Researcher: The target is a universal stress protein from Roseibium: MITKILVALDIADEASSEHLLKTASDLSKLHSAELHALMVVPTYRMPLVGSYFEPKDEEAMLRRAKEAFLSFLQDKAPEEQQVKGHIAHGTIYDEINRVAESLGCQLIVLGAHRPELSDYLLGPNAARVVRHARQSVYVVRDDTE

The starting design is a 76-residue minibinder: GAILIMKLGDRYILLEFESADLDKKVIVKKKFGKLDEEKLKFKVESKKVLEFKNFKEFIKFFEKLNKAIEEEEKKQ

Modelled complex:
């Protein structure tokens, strides 16, 4: 029984995120399920650069990211759709799996950024989510090209 | 299009939708196989086309399939 759905969004790509949010909203309606939206702020991958960040600078960055995400959800979610927004900071696929498990979601909705050479090629993040998830994973392909 | 992916042991069940119109007939390509983690590509071992009167009938099928997967995982 699907009662909670988690959609993972990357609002840097607004068109993809809007399409994905609409798809997740349709699934939420069909299942009568709560819709949860997650944005993961990636951990910096350059350790030297990361070590120079003061804690207040990182906190301000996360606060701005959260504000942008909540604004995106308010602007782009269908009017009648309630969406619960979540921010995480860390490794994208790890945080998706962690949050889905913590919230008790049964379905994870992901985008599959441009499969360039194969019908079934998954992006690295999607493949790692699928490998480790106990939940079903709904991968939305970019049909708007 | 969209692909619903469900894990079953070291294999996966893929349900690939051809239509986005949820109020009409739903045609689903059901595929079963392994994920090639190096190429991030799905290797199909079997496939079948399923047809449902509407998406509500597909959801009944999906719920049955999820339950069967959960029962199989408990045997492990």
């Amino acid at each position: 029984m699907i009662t909670k759905i988690l959609v993972a969004l990357d609002i840097a790509d607004e068109a993809s995120s809007e399409h994905l949010l609409k798809t997740a909203s349709d699934l939420s309606k069909l299942h009568s399920a709560e819709l949860h939206a997650l944005m993961v702020v990636p951990t910096y991958r350059m350790p030297l650069v990361g070590s120079y960040f003061e804690p207040k600078d990182e906190e301000a960055m996360l606060r701005r990211a959260k504000e942008a995400f909540l604004s995106f959800l308010q602007d782009k979610a269908p009017e009648e759709q309630q969406v619960k927004g979540h921010i995480a900071h860390g490794t994208i696929y790890d945080e998706i799996n962690r949050v889905a498990e913590s919230l008790g979601c049964q379905l994870i909705v992901l985008g599959a950024h441009r499969p360039e050479l194969s019908d079934y090629l998954l992006g690295p993040n999607a493949a790692r989510v699928v490998r480790h998830a106990r939940q079903s994973v709904y991968v939305v392909r970019d049909d708007t090209e | 299009g969209a692909i619903l992916i469900m894990k079953l042991g070291d294999r996966y069940i893929l349900l690939e939708f051809e239509s986005a119109d949820l109020d009409k007939k739903v045609i689903v390509k059901k595929k079963f196989g392994k994920l090639d983690e190096e190429k991030l590509k799905f290797k199909v071992e079997s496939k079948k086309v399923l047809e449902f009167k509407n998406f509500k009938e597909f959801i009944k099928f999906f719920e049955k399939l999820n339950k069967a997967i959960e029962e199989e995982e408990k045997k492990q």

How does it sit?

Modeller: Its first strand pairs with the target's strand at Val137 and Val139. Its helix rests against target Leu30 and His31, while other strands reach target Tyr120, Leu122 and Val130. All structures and outcomes here are computed, not measured. Each trial edits the best binder so far, the template, and is compared with it.

Researcher: What does tryptophan in place of Lys39 do to the predicted strength of the complex?

Modeller: Weakens it greatly. This loop lysine only grazes target Leu121, and the variant has no reliable pose, so contacts cannot explain the loss.

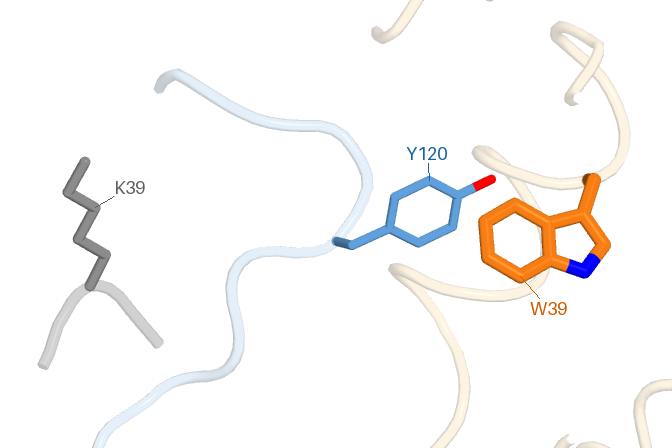
Tryptophan in place of Lys39, overlaid on the earlier pose near target Tyr120, with the old side chain gray, the new orange and target residues blue. The close-ups each come from a single predicted structure, whose polar contacts are dashed; the discussion ignores those that don't recur across predictions.

Researcher: Is leucine in place of Ile3 predicted to gain affinity?

Modeller: Yes, and it enters the template. The first-strand backbone bond to target Val139 persists, while side-chain packing shifts from target Arg141 to Tyr120. Leucine branches farther from the backbone, which may fit better here.

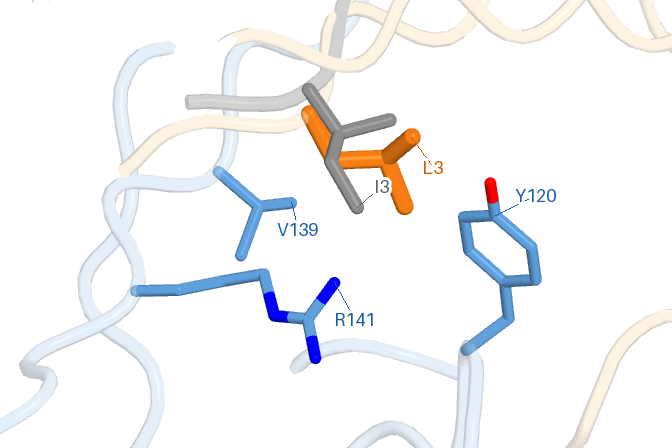
Leucine in place of Ile3, with target Tyr120, Val139 and Arg141.

Researcher: Is complex formation predicted to be favoured by arginine in place of Ile5?

Modeller: Strongly disfavoured. Arginine keeps isoleucine's contacts with target Val130 and Val137 and adds hydrogen bonds to the target's backbone, but binder Lys7, Tyr12 and Leu22 lose contacts. Putting a charge in this hydrophobic spot probably costs more than those bonds repay.

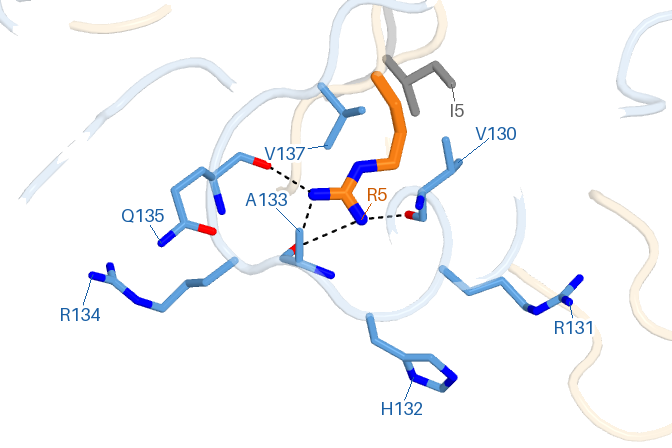
Arginine in place of Ile5, with target Val130, Ala133, Gln135 and Val137.

Researcher: What's the predicted effect on binding of methionine in place of Leu4, glutamine in place of Phe42 and asparagine in place of Phe55?

Modeller: Very negative, with no dependable pose. In the template, Leu4 lies against target Tyr138, Phe42 against target Tyr120 and Leu122, and Phe55 against target Leu27 and Leu30. Making two aromatic contacts polar could be responsible, but no edit can be singled out.

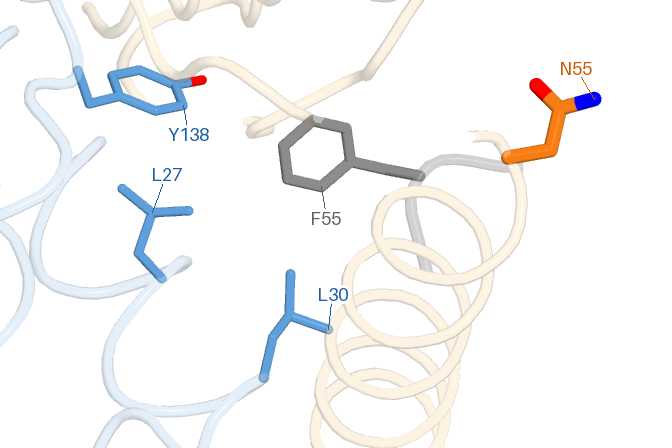
Asparagine in place of Phe55, overlaid on the earlier pose near target Leu27, Leu30 and Tyr138.

Researcher: How does leucine in place of Tyr12 change the complex's modelled strength?

Modeller: It weakens it. Either side chain reaches target Val130 from the second strand, but binder Leu22, Leu35 and Leu40 lose packing. The ring may help seat the surrounding interface.

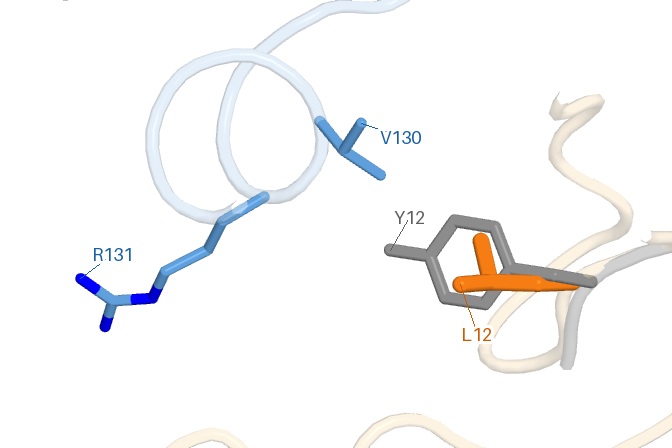
Leucine in place of Tyr12, with target Val130 and Arg131.

Researcher: Should we expect higher affinity from valine in place of Phe62?

Modeller: No, predicted affinity falls sharply. From the helix, phenylalanine touches target Ile2, His31 and Ser136. Valine holds none of them, presumably because it is too short.

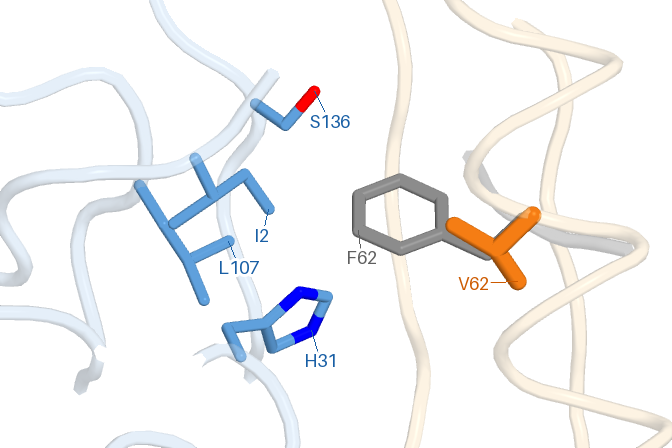
Valine in place of Phe62, with target Ile2, His31 and Ser136.

Researcher: Does phenylalanine in place of Ile5 favour or disfavour the modelled complex?

Modeller: Favours it, so the edit is carried forward. The contacts with target Val130 and Val137 remain, and the ring also reaches target Leu121, Leu122 and Val139. It seems to fill hydrophobic space that isoleucine leaves open.

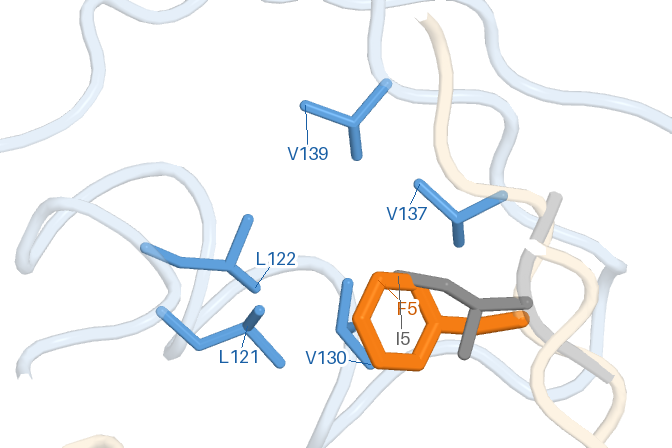
Phenylalanine in place of Ile5, with target Leu121, Leu122, Val130 and Val139.

Researcher: And the predicted effect on binding of phenylalanine in place of Leu14?

Modeller: Strongly negative. This second-strand leucine just brushes target Leu121, whereas the ring lies against target Tyr120. That contact doesn't explain the drop, though the bulk might strain the binder's own packing.

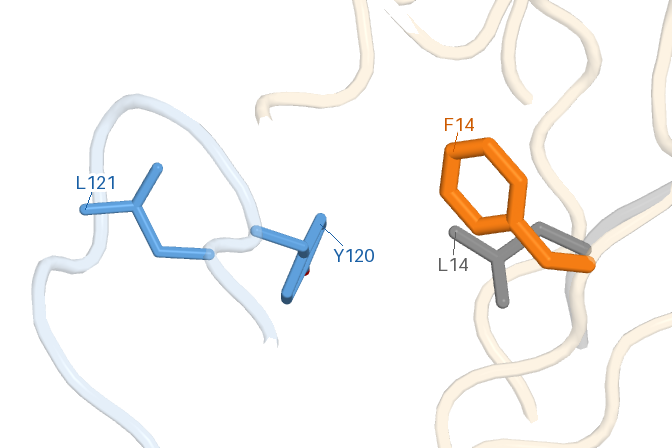
Phenylalanine in place of Leu14, with target Tyr120 and Leu121.

Researcher: What do tyrosine in place of Leu3, tryptophan in place of Phe5 and valine in place of Phe42 do to predicted strength?

Modeller: Together they reduce it. Tyrosine adds a hydrogen bond to target Arg141, but tryptophan loses target Val139, and valine gives up a faint contact with target Leu121. Tryptophan may be oversized, although the three effects are inseparable.

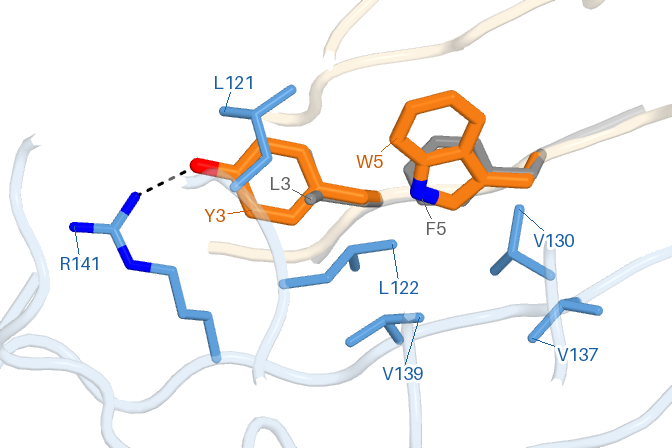
Tryptophan in place of Phe5 and tyrosine in place of Leu3, with target Leu121, Val139 and Arg141.

Researcher: Is affinity predicted to rise with asparagine in place of Ala2, proline in place of Lys7 and phenylalanine in place of Leu35?

Modeller: Yes, and all three join the template. Where alanine only touches target Tyr138, asparagine also hydrogen-bonds to it and to the target's Arg141 backbone, and meets target Val140. Proline trades a bond to the target's Arg131 backbone for packing against target Gln135. Phe35 extends leucine's contact with target Val130 to Leu122 and Ala127. Any of these could contribute.

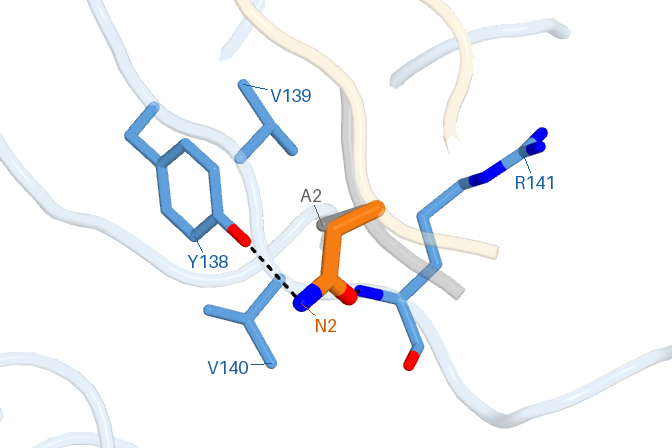
Asparagine in place of Ala2, with target Tyr138, Val140 and Arg141.

Researcher: Is complex formation expected to be favoured by aspartate in place of Glu57?

Modeller: It is predicted to be essentially unaffected, so the template stands. Neither helix residue steadily touches the target, and the charge is conserved.

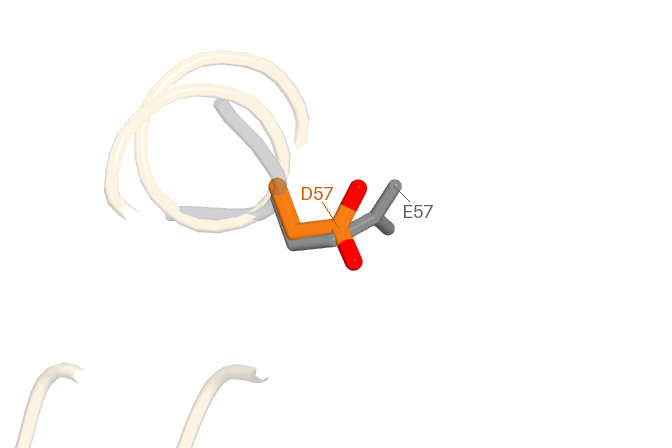
Aspartate in place of Glu57, with no target residue close enough to draw.

Researcher: What's the predicted effect on binding of methionine in place of Phe55?

Modeller: Neutral, and phenylalanine stays. Methionine loses target Leu27 but keeps Leu30, suggesting that a flexible hydrophobic side chain suffices here.

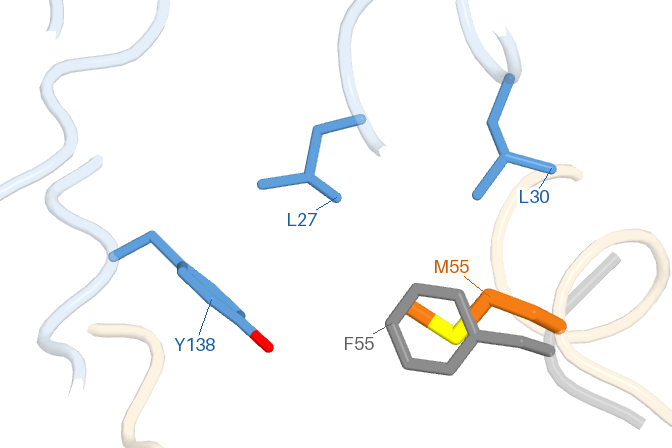
Methionine in place of Phe55, with target Leu27 and Leu30.

Researcher: What does glutamine in place of Leu40 do to the modelled strength?

Modeller: Nothing notable, so it isn't kept. On the fourth strand, leucine packs against target Tyr120 and makes a backbone bond to target Leu121. Glutamine loses both and merely skims target Arg131. Binder Phe42 picks up target Tyr120, perhaps compensating.

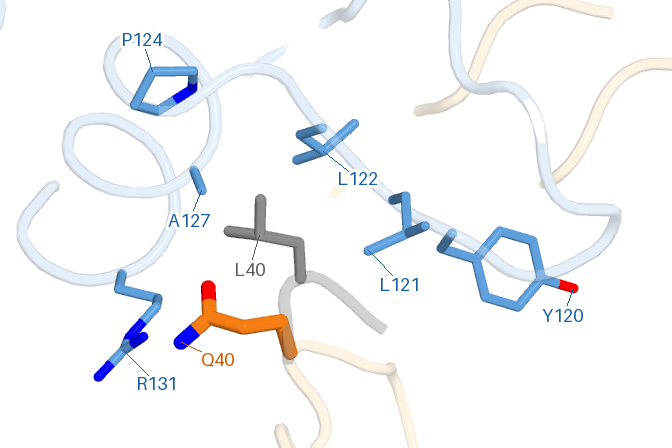
Glutamine in place of Leu40, with target Tyr120, Leu121 and Arg131.

Researcher: Do arginine in place of Leu14, isoleucine in place of Lys41 and aspartate in place of Asn66 improve predicted affinity?

Modeller: No, they lower it. Arginine leans on target Leu121 and aspartate bonds to the target's Met1 backbone, but Lys41's salt bridge to target Asp119 disappears. Binder Phe5 and Phe35 also lose some packing. The blame can't be apportioned.

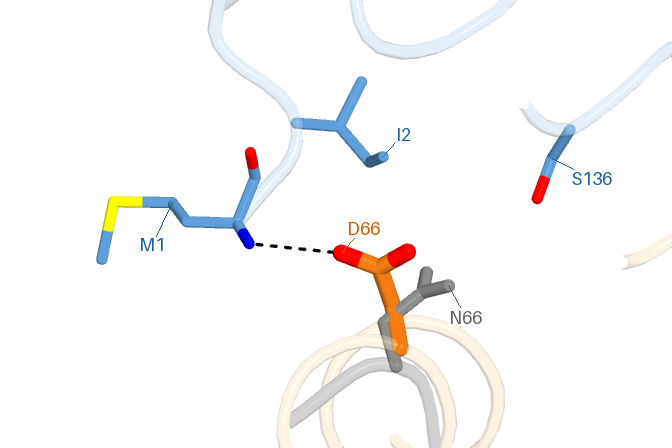
Aspartate in place of Asn66, with target Met1, Ile2 and Ser136.

Researcher: Is the modelled complex favoured or disfavoured by alanine in place of Leu40?

Modeller: Favoured, and the template takes it. Unlike glutamine, alanine keeps the backbone bond to target Leu121, and its packing moves from leucine's partner, target Tyr120, to Leu122. A small side chain may let that target loop settle closer.

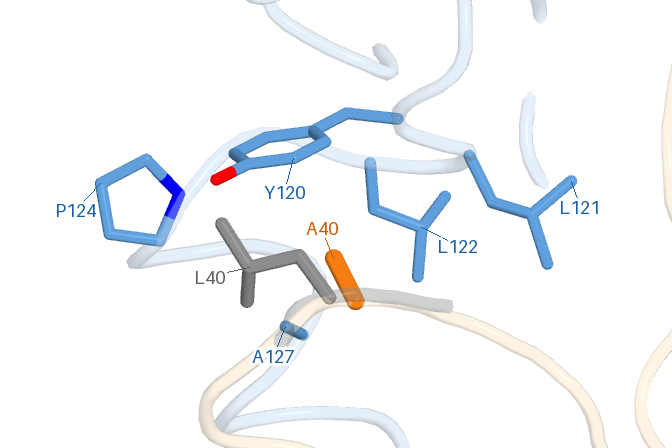
Alanine in place of Leu40, with target Tyr120, Leu121 and Leu122.

Researcher: What's the expected effect on binding of methionine in place of Lys31?

Modeller: Negative. This third-strand lysine has no steady partner in the template. Methionine engages target Tyr120, as do binder Leu3, Leu14 and Glu16, but binder Phe35 loses target Leu122 and Ala127. That looks like a poor exchange.

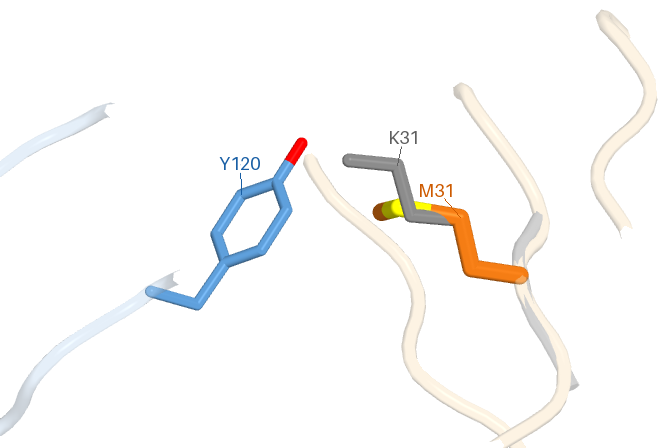
Methionine in place of Lys31, with target Tyr120.

Researcher: Which design is best overall?

Modeller: The one carrying Asn2, Leu3, Phe5, Pro7, Phe35 and Ala40, which is predicted to bind far better than the start: GNLLFMPLGDRYILLEFESADLDKKVIVKKKFGKFDEEKAKFKVESKKVLEFKNFKEFIKFFEKLNKAIEEEEKKQ

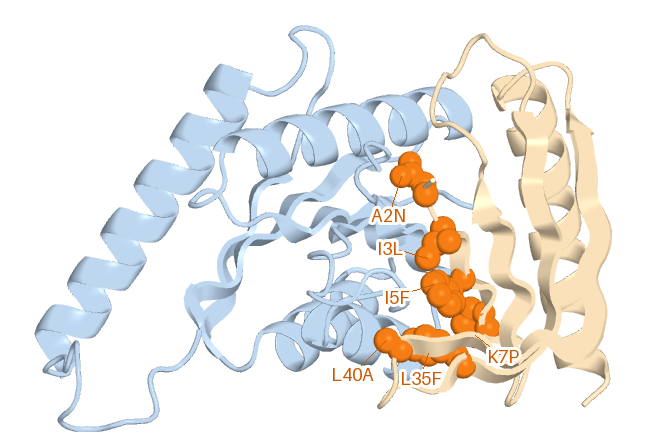
The final complex, with the target pale blue, the binder pale orange and side chains that differ from the start as orange spheres.

Researcher: What does this target want from a binder?

Modeller: The predictions favour backbone pairing with target Val137 and Val139, with leucine at binder position 3 and phenylalanine at 5 filling the hydrophobic patch around target Leu122 and Val130. They favour keeping aromatic Tyr12 beside that patch and Phe62 against target Ile2 and His31, with a small residue at 40. Position 55 accepts either phenylalanine or methionine against target Leu30. Asn2, Pro7 and Phe35 are supported only as a group.

They argue against arginine at binder position 5, smaller side chains at 12 or 62, phenylalanine at 14, methionine at 31 and tryptophan at 39. Extra hydrogen bonds or contacts with target Tyr120 are no guarantee of a predicted gain, especially when established hydrophobic packing is lost.